# Fitting a nanobody to LURP-one-related 7

The target is Protein LURP-one-related 7 from Arabidopsis thaliana: MADSETPYHPDPEDLRRIPVDLFASKKLPGLSSGDLGFADSSEHLVFILRKSSSSLKSLLDSSGVPLFSISRLHNGVWELHKGDVEKRKDLVLTVKRTSKRFSKTESEVSFAGESSENLVIKGVPFQKSCTIYSQDSIVAQTSLMYKLRQIYVGRSKFRLTIFPGSIDHSLVVAMVAIFLQG

The starting binder is a nanobody: ELQLVESGGGLVQAGGSLTVSCAASGRTFSDYAMGWSRQAPGKERELVAGIYSGGSTYYADTVKGRFTISRDNAKNTLYLQMNSLKPEDTAMYYCAAEDYGSGWYEDFDYWGQGTQVTVSG

Computed backbone of the complex, before any changes:
């Protein structure tokens, strides 16, 4: 459990360097059956997404320590709380779908306790396509499988590129996880 | 290990109906999320319909109201019922499946070779 996980508390070292790629896969060394792993370019596990139900998931660090719980409300809004699904703590952010046209989806991310810094997510969830925007800047973007030839060798399903900025990588991964659930 | 074989494609007149099927072999597919994608010559592949292991469905706006995805877990078969077909529905239709059947895990791990649907008129 990380004490510095207030609503959005970026790790300064990671956020100020270069774009970071995380590779999502269900078949990584050390990954339990049923989990989705996010690994770095050296195939070291960084985050684990564990499903409890279609509306309730945990985001874990590489050691399996719960970072956030992800839950869907009856009105379709998603909430991210600190801690595990059984010991949920403070609300960190909400994600609400604002548009769906054809297969394209848009969602808005609202952070708890912070004034006005909403993010927009656009993409096609069923195709693992999403881009997270802070106003006009891209925070993170997934790449479709057919554009990533290395995925077939590493068995990654999609690549998530996180651009340098103020948003913690674990929050970016959580937002992606919420959006891609459709 | 899981193999997917599409069937039921063919030539059909505009306004007609056609059902394509996808048979899974090697395993019971009830735990899989499944979908149909299509690709017309010169166009990008388009996800047409999806169905999660829990039964929730997804449809592209281009086919909503005309196409119905369904699954028969006892027969390990996925179906796509296509009604009110239009020439622009002409494409190769691919069946796909994703391990563990979670909506979050809709990475399709297995793909069929496709069945051609041609809509004339």
């Amino acid at each position: 459990m990380a004490d510095s996980e207030t609503p959005y508390h970026p790790d300064p070292e990671d956020l100020r360097r270069i774009p970071v790629d995380l590779f999502a896969s269900k078949k990584l060394p050390g990954l339990s059956s049923g989990d989705l792993g996010f690994a770095d370019s050296s195939e070291h596990l960084v985050f684990i997404l564990r499903k409890s139900s279609s509306s309730l998931k945990s985001l874990l660090d590489s050691s399996g320590v719960p970072l956030f719980s992800i839950s869907r409300l009856h009105n379709g809004v998603w909430e991210l709380h600190k801690g595990d699904v059984e010991k949920r703590k403070d609300l960190v952010l909400t994600v609400k779908r604002t548009s769906k046209r054809f297969s394209k989806t848009e969602s808005e991310v609202s952070f708890a306790g912070e004034s006005s810094e909403n993010l927009v997510i656009k993409g096609v969830p069923f195709q693992k396509s999403c881009t997270i925007y802070s106003q006009d800047s891209i925070v993170a973007q997934t790449s479709l499988m057919y554009k990533l030839r290395q995925i077939y060798v590493g068995r990654s399903k999609f690549r998530l590129t996180i651009f340098p900025g103020s948003i913690d990588h674990s929050l970016v991964v959580a937002m992606v996880a919420i959006f891609l659930q459709g | 290990e899981l193999q997917l074989v599409e069937s039921g494609g063919g030539l059909v007149q505009a306004g007609g109906s056609l059902t394509v099927s996808c048979a899974a072999s090697g395993r019971t597919f009830s735990d899989y999320a499944m979908g149909w994608s299509r690709q017309a010559p010169g166009k990008e592949r388009e996800l047409v319909a999806g169905i999660y292991s829990g039964g929730s469905t997804y449809y592209a706006d281009t086919v909503k109201g005309r196409f119905t995805i369904s699954r028969d877990n006892a027969k390990n078969t996925l179906y796509l019922q296509m009604n009110s077909l239009k020439p622009e529905d002409t494409a190769m239709y691919y069946c796909a499946a994703e391990d563990y059947g979670s909506g979050w895990y809709e990475d399709f791990d297995y793909w069929g070779q496709g069945t051609q649907v041609t809509v004339s008129g």

The target site spans strands, loops and part of a helix. It mixes hydrophobic residues, including L36, L49, F126 and F158, with basic ones such as K51, K57, R72 and K128.

All structures and effects on binding are computed by a model, not measured. Residues are numbered sequentially along each chain, without an antibody scheme. Each mutant is made from the incumbent, the best design so far.

## The CDR2 and CDR3 loops

The starting nanobody has no reliable placement on the target, so its residues have no contacts to assign. The first mutant combines Y58→N in CDR2 with E98→D in CDR3, shrinking both side chains. It ranks as poorly as the start, and its placement stays uncertain.

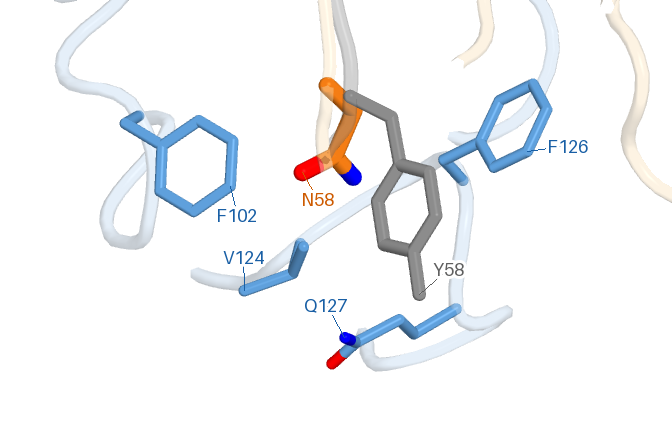
Y58→N near target F102, F126 and Q127, with the old binder overlaid on the new pose, the old side chain gray, the new one orange and target residues blue. In every panel, a dashed line is a polar contact in that particular model; a bond that most other predictions lack is treated as absent in the text.

S53→E adds a negative charge to CDR2. Predicted binding is equally poor, again without a dependable pose.

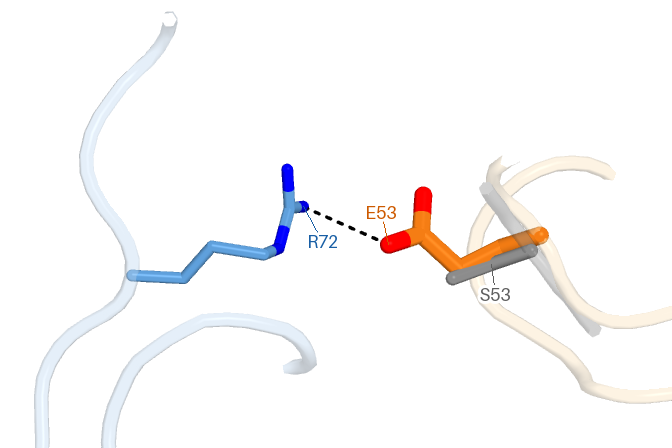
Overlay of S53→E beside target R72.

S102→F puts an aromatic ring in CDR3. This mutant ranks no better, and the model still cannot place it with confidence.

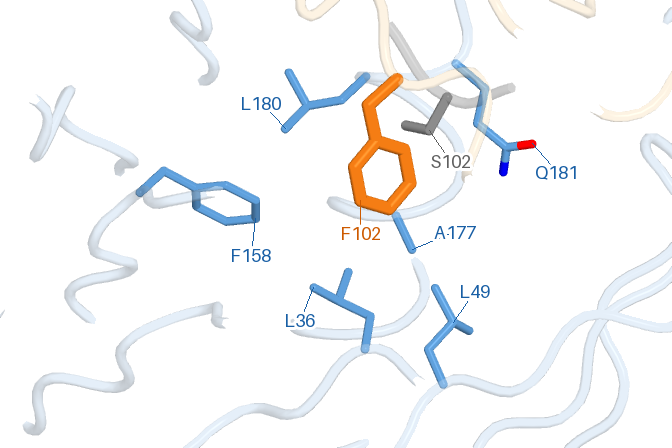
Overlay of S102→F near target L36, F158 and L180.

Y100→W with S102→G enlarges one CDR3 ring and removes a nearby side chain. The result is just as poor a predicted binder, with no settled pose, so the start remains the incumbent.

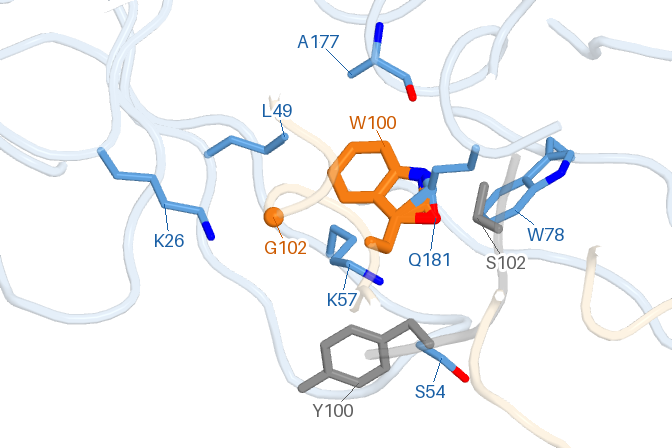
Overlay of Y100→W and S102→G near target L49, K57 and W78.

The next mutant combines Y52→T, Y100→W and Y105→S, replacing three tyrosines. It is predicted to bind far better and becomes the incumbent.

There is now a pose to read. Binder T52 rests against target P125 and F126 and hydrogen-bonds to the backbone of Q181. Binder W100 lies against target D35, L36, L49, R50, K51 and K57, while binder S105 only grazes target K128. Tryptophan's broad ring suits leucines and the hydrocarbon stems of lysines, but it did not rescue the previous mutant. Trimming the other tyrosines may let the loops settle, though no single mutation can take the credit.

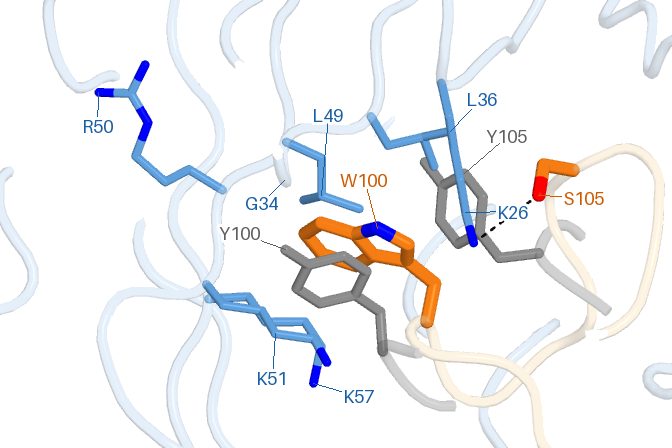
Overlay of Y100→W and Y105→S, with target L36, L49, K51 and K57.

## The middle of CDR3

G101→F replaces a glycine that just brushes target L180 and Q181. The mutation is predicted to improve binding and is carried forward. The new ring nestles among target L36, K128, F158, A177, L180 and Q181, probably covering a largely hydrophobic patch that glycine left open. Polar contacts also rearrange: binder D31 and D99 gain salt bridges to target K57 and K51, respectively.

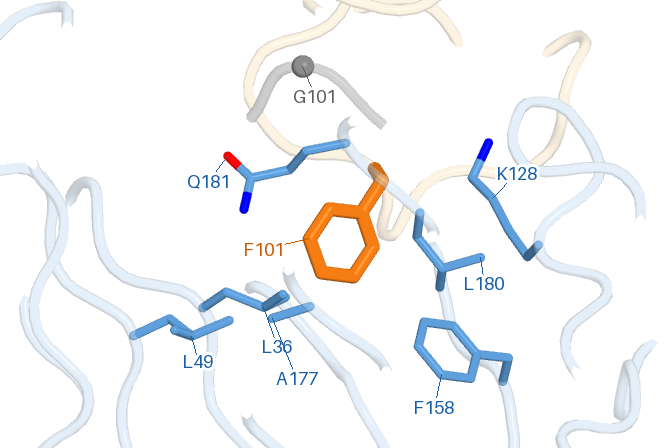
Overlay of G101→F among target L36, F158, A177 and L180.

Next come D99→Q and G103→E. The aspartate pairs with target K51, and the glycine's backbone hydrogen-bonds to target K128. Together the mutations are predicted to impair binding, so both are dropped. Binder Q99 loses the salt bridge, but E103 forms new ones with target K128 and R155, and binder F101 slips away from target Q181. These mixed changes do not clearly explain the decline.

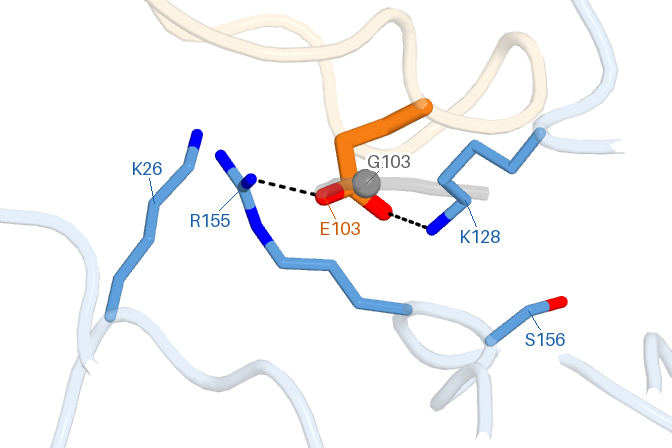
G103→E beside target K128 and R155.

Another mutant pairs G103→E with G35→A, at a CDR1 position that has no stable target contact. It ranks about level with the incumbent and is not kept. The pose shifts: binder E103 now hydrogen-bonds to target K27 and S33, and A35 skims target F126. The same glutamate thus finds different partners in different mutants, with no predicted gain in either.

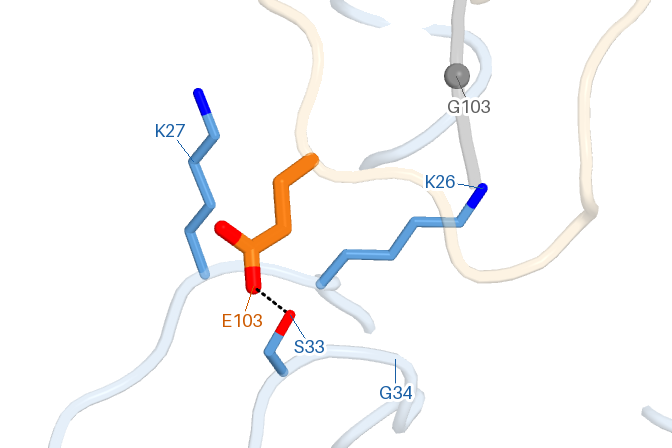
Overlay of G103→E near target K27 and S33.

## CDR2 and CDR3 around target Q181

S53→E is now tried on an incumbent whose serine hydrogen-bonds to the backbone of target Q181. Predicted binding hardly changes, and the incumbent stays. The glutamate forms a salt bridge with target K57 and holds Q181 backbone to backbone. However, binder D99 loses its bridge to target K51, so gains and losses may cancel.

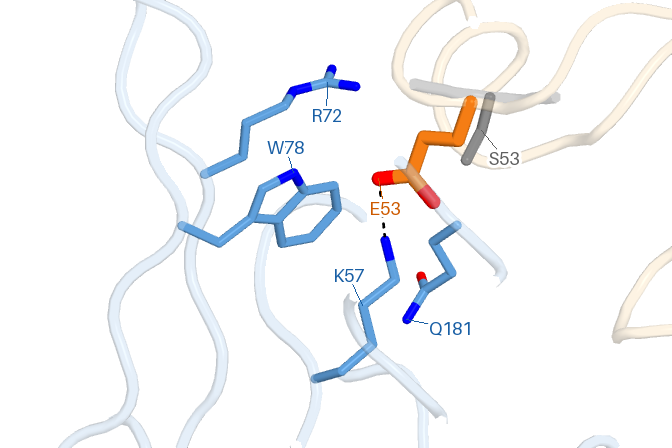
S53→E among target K57, R72 and Q181.

The following mutant combines S53→E with S102→G, replacing a serine that shares a backbone hydrogen bond with target K157. This is a better predicted binder, and both mutations join the incumbent.

Binder E53 now bridges to both K57 and R72 on the target. G102 itself makes little contact, but binder G103 gains a backbone hydrogen bond with target F126, and binder D107 pairs with target K128. The salt bridges from binder D31 and D99 are lost. Since E53 alone made little difference, the glycine appears to tip the balance here, perhaps by letting CDR3 bend into a closer fit. Whether it needs E53 in this pose is untested.

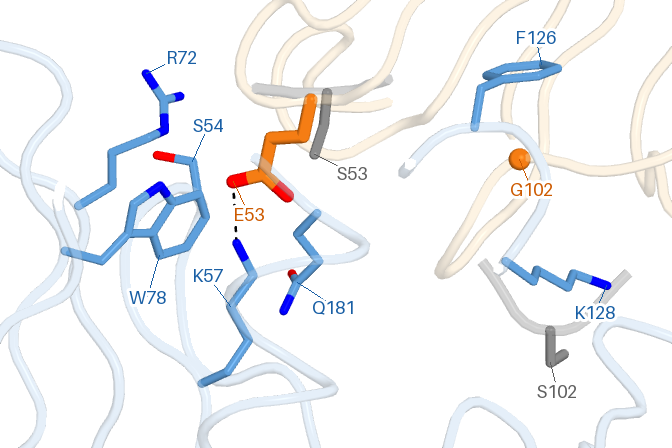
S53→E and S102→G with target K57, R72, F126 and K128.

## Around the edge of the site

D99→Q with E106→G removes two acids. Binder D99 now holds target K51 through a backbone hydrogen bond, and E106 lightly touches target G154. The mutant ranks about the same and is set aside. Q99 keeps the backbone bond and adds a hydrogen bond to target G34, while G106 has no lasting contact. Neither charge seems essential in this incumbent.

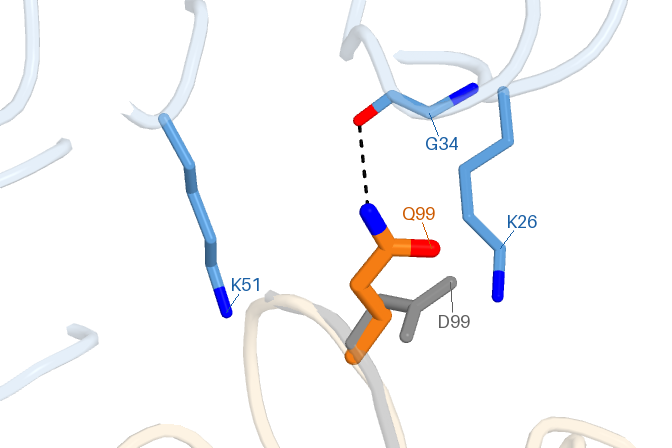
D99→Q near target K26, G34 and K51.

In the framework, K64→R changes a lysine that scarcely reaches target F102. Predicted binding is essentially unchanged, so lysine stays. Arginine lies more fully against F102, but binder E53 loses its bridge to target R72, possibly offsetting any benefit.

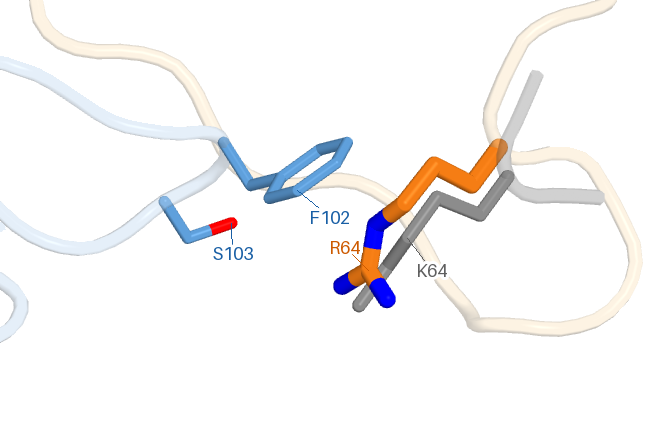
K64→R beside target F102 and S103.

## Along the target's K51 strand

D31→E lengthens a CDR1 residue that leans on target S54 and hydrogen-bonds through its backbone to target K51. The mutant is predicted to bind about as well and is not adopted. Glutamate keeps the backbone bond and moves over to target S55, apparently an even exchange.

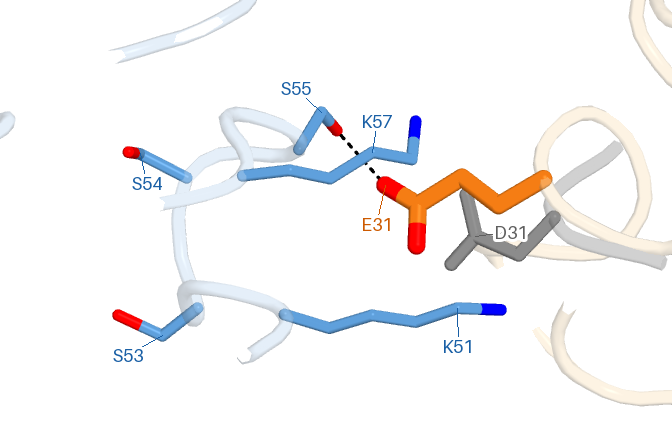
D31→E near target K51, S54 and S55.

D99→Y, W100→E and W104→Y change CDR3 together. In the incumbent, D99 has its backbone bond to target K51, W100 contacts target K26, L36, L49, R50, K51 and K57, and W104 rests on target Q127. This mutant ranks far worse and is discarded.

Binder Y99 keeps the backbone bond, and Y104 extends to target Y146, R149 and R155. Binder E100, however, lies against only target K26, G34 and D35, and binder E53 loses its salt bridges. Removing the tryptophan from the leucines is the likeliest cause, though the three mutations cannot be separated.

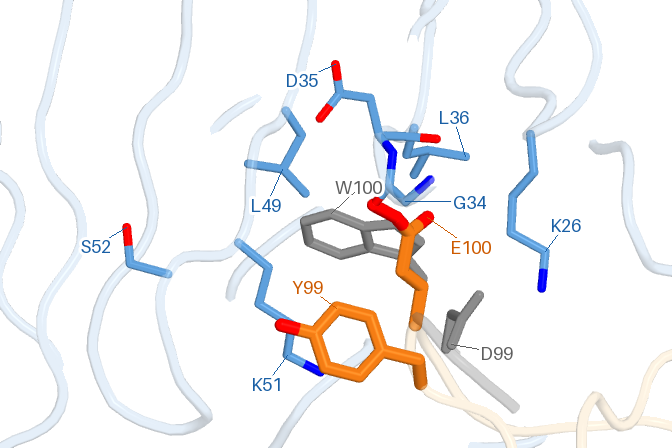
W100→E and D99→Y with target K26, D35, L36, L49 and K51.

## What this target wants

The best design carries Y52→T, S53→E, Y100→W, G101→F, S102→G and Y105→S. It has a confidently modelled interface and is predicted to bind far better than the start.

Its sequence is: ELQLVESGGGLVQAGGSLTVSCAASGRTFSDYAMGWSRQAPGKERELVAGITEGGSTYYADTVKGRFTISRDNAKNTLYLQMNSLKPEDTAMYYCAAEDWFGGWSEDFDYWGQGTQVTVSG

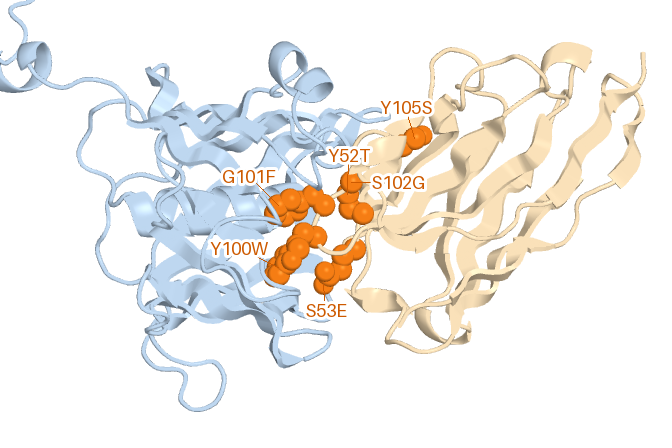
The final complex, with the target pale blue, the binder pale orange and side chains that differ from the start as orange spheres.

The predictions favor an aromatic pair in CDR3: tryptophan at binder position 100 against target L36, L49 and the neighboring lysines, and phenylalanine at 101 against target F158, A177 and L180. The phenylalanine has the cleanest evidence, having helped as a single mutation.

In CDR2, the favored design sets a small threonine at 52 against target P125 and F126. Glutamate at binder position 53 meets target K57 and R72, with a predicted gain only alongside a flexible glycine at 102.

The changes tried at binder positions 31, 64 and 106 offer little, and neither mutant with glutamate at 103 ranks better. Above all, the predictions argue against trading the aromatic contacts for charge, even on a surface this rich in lysines.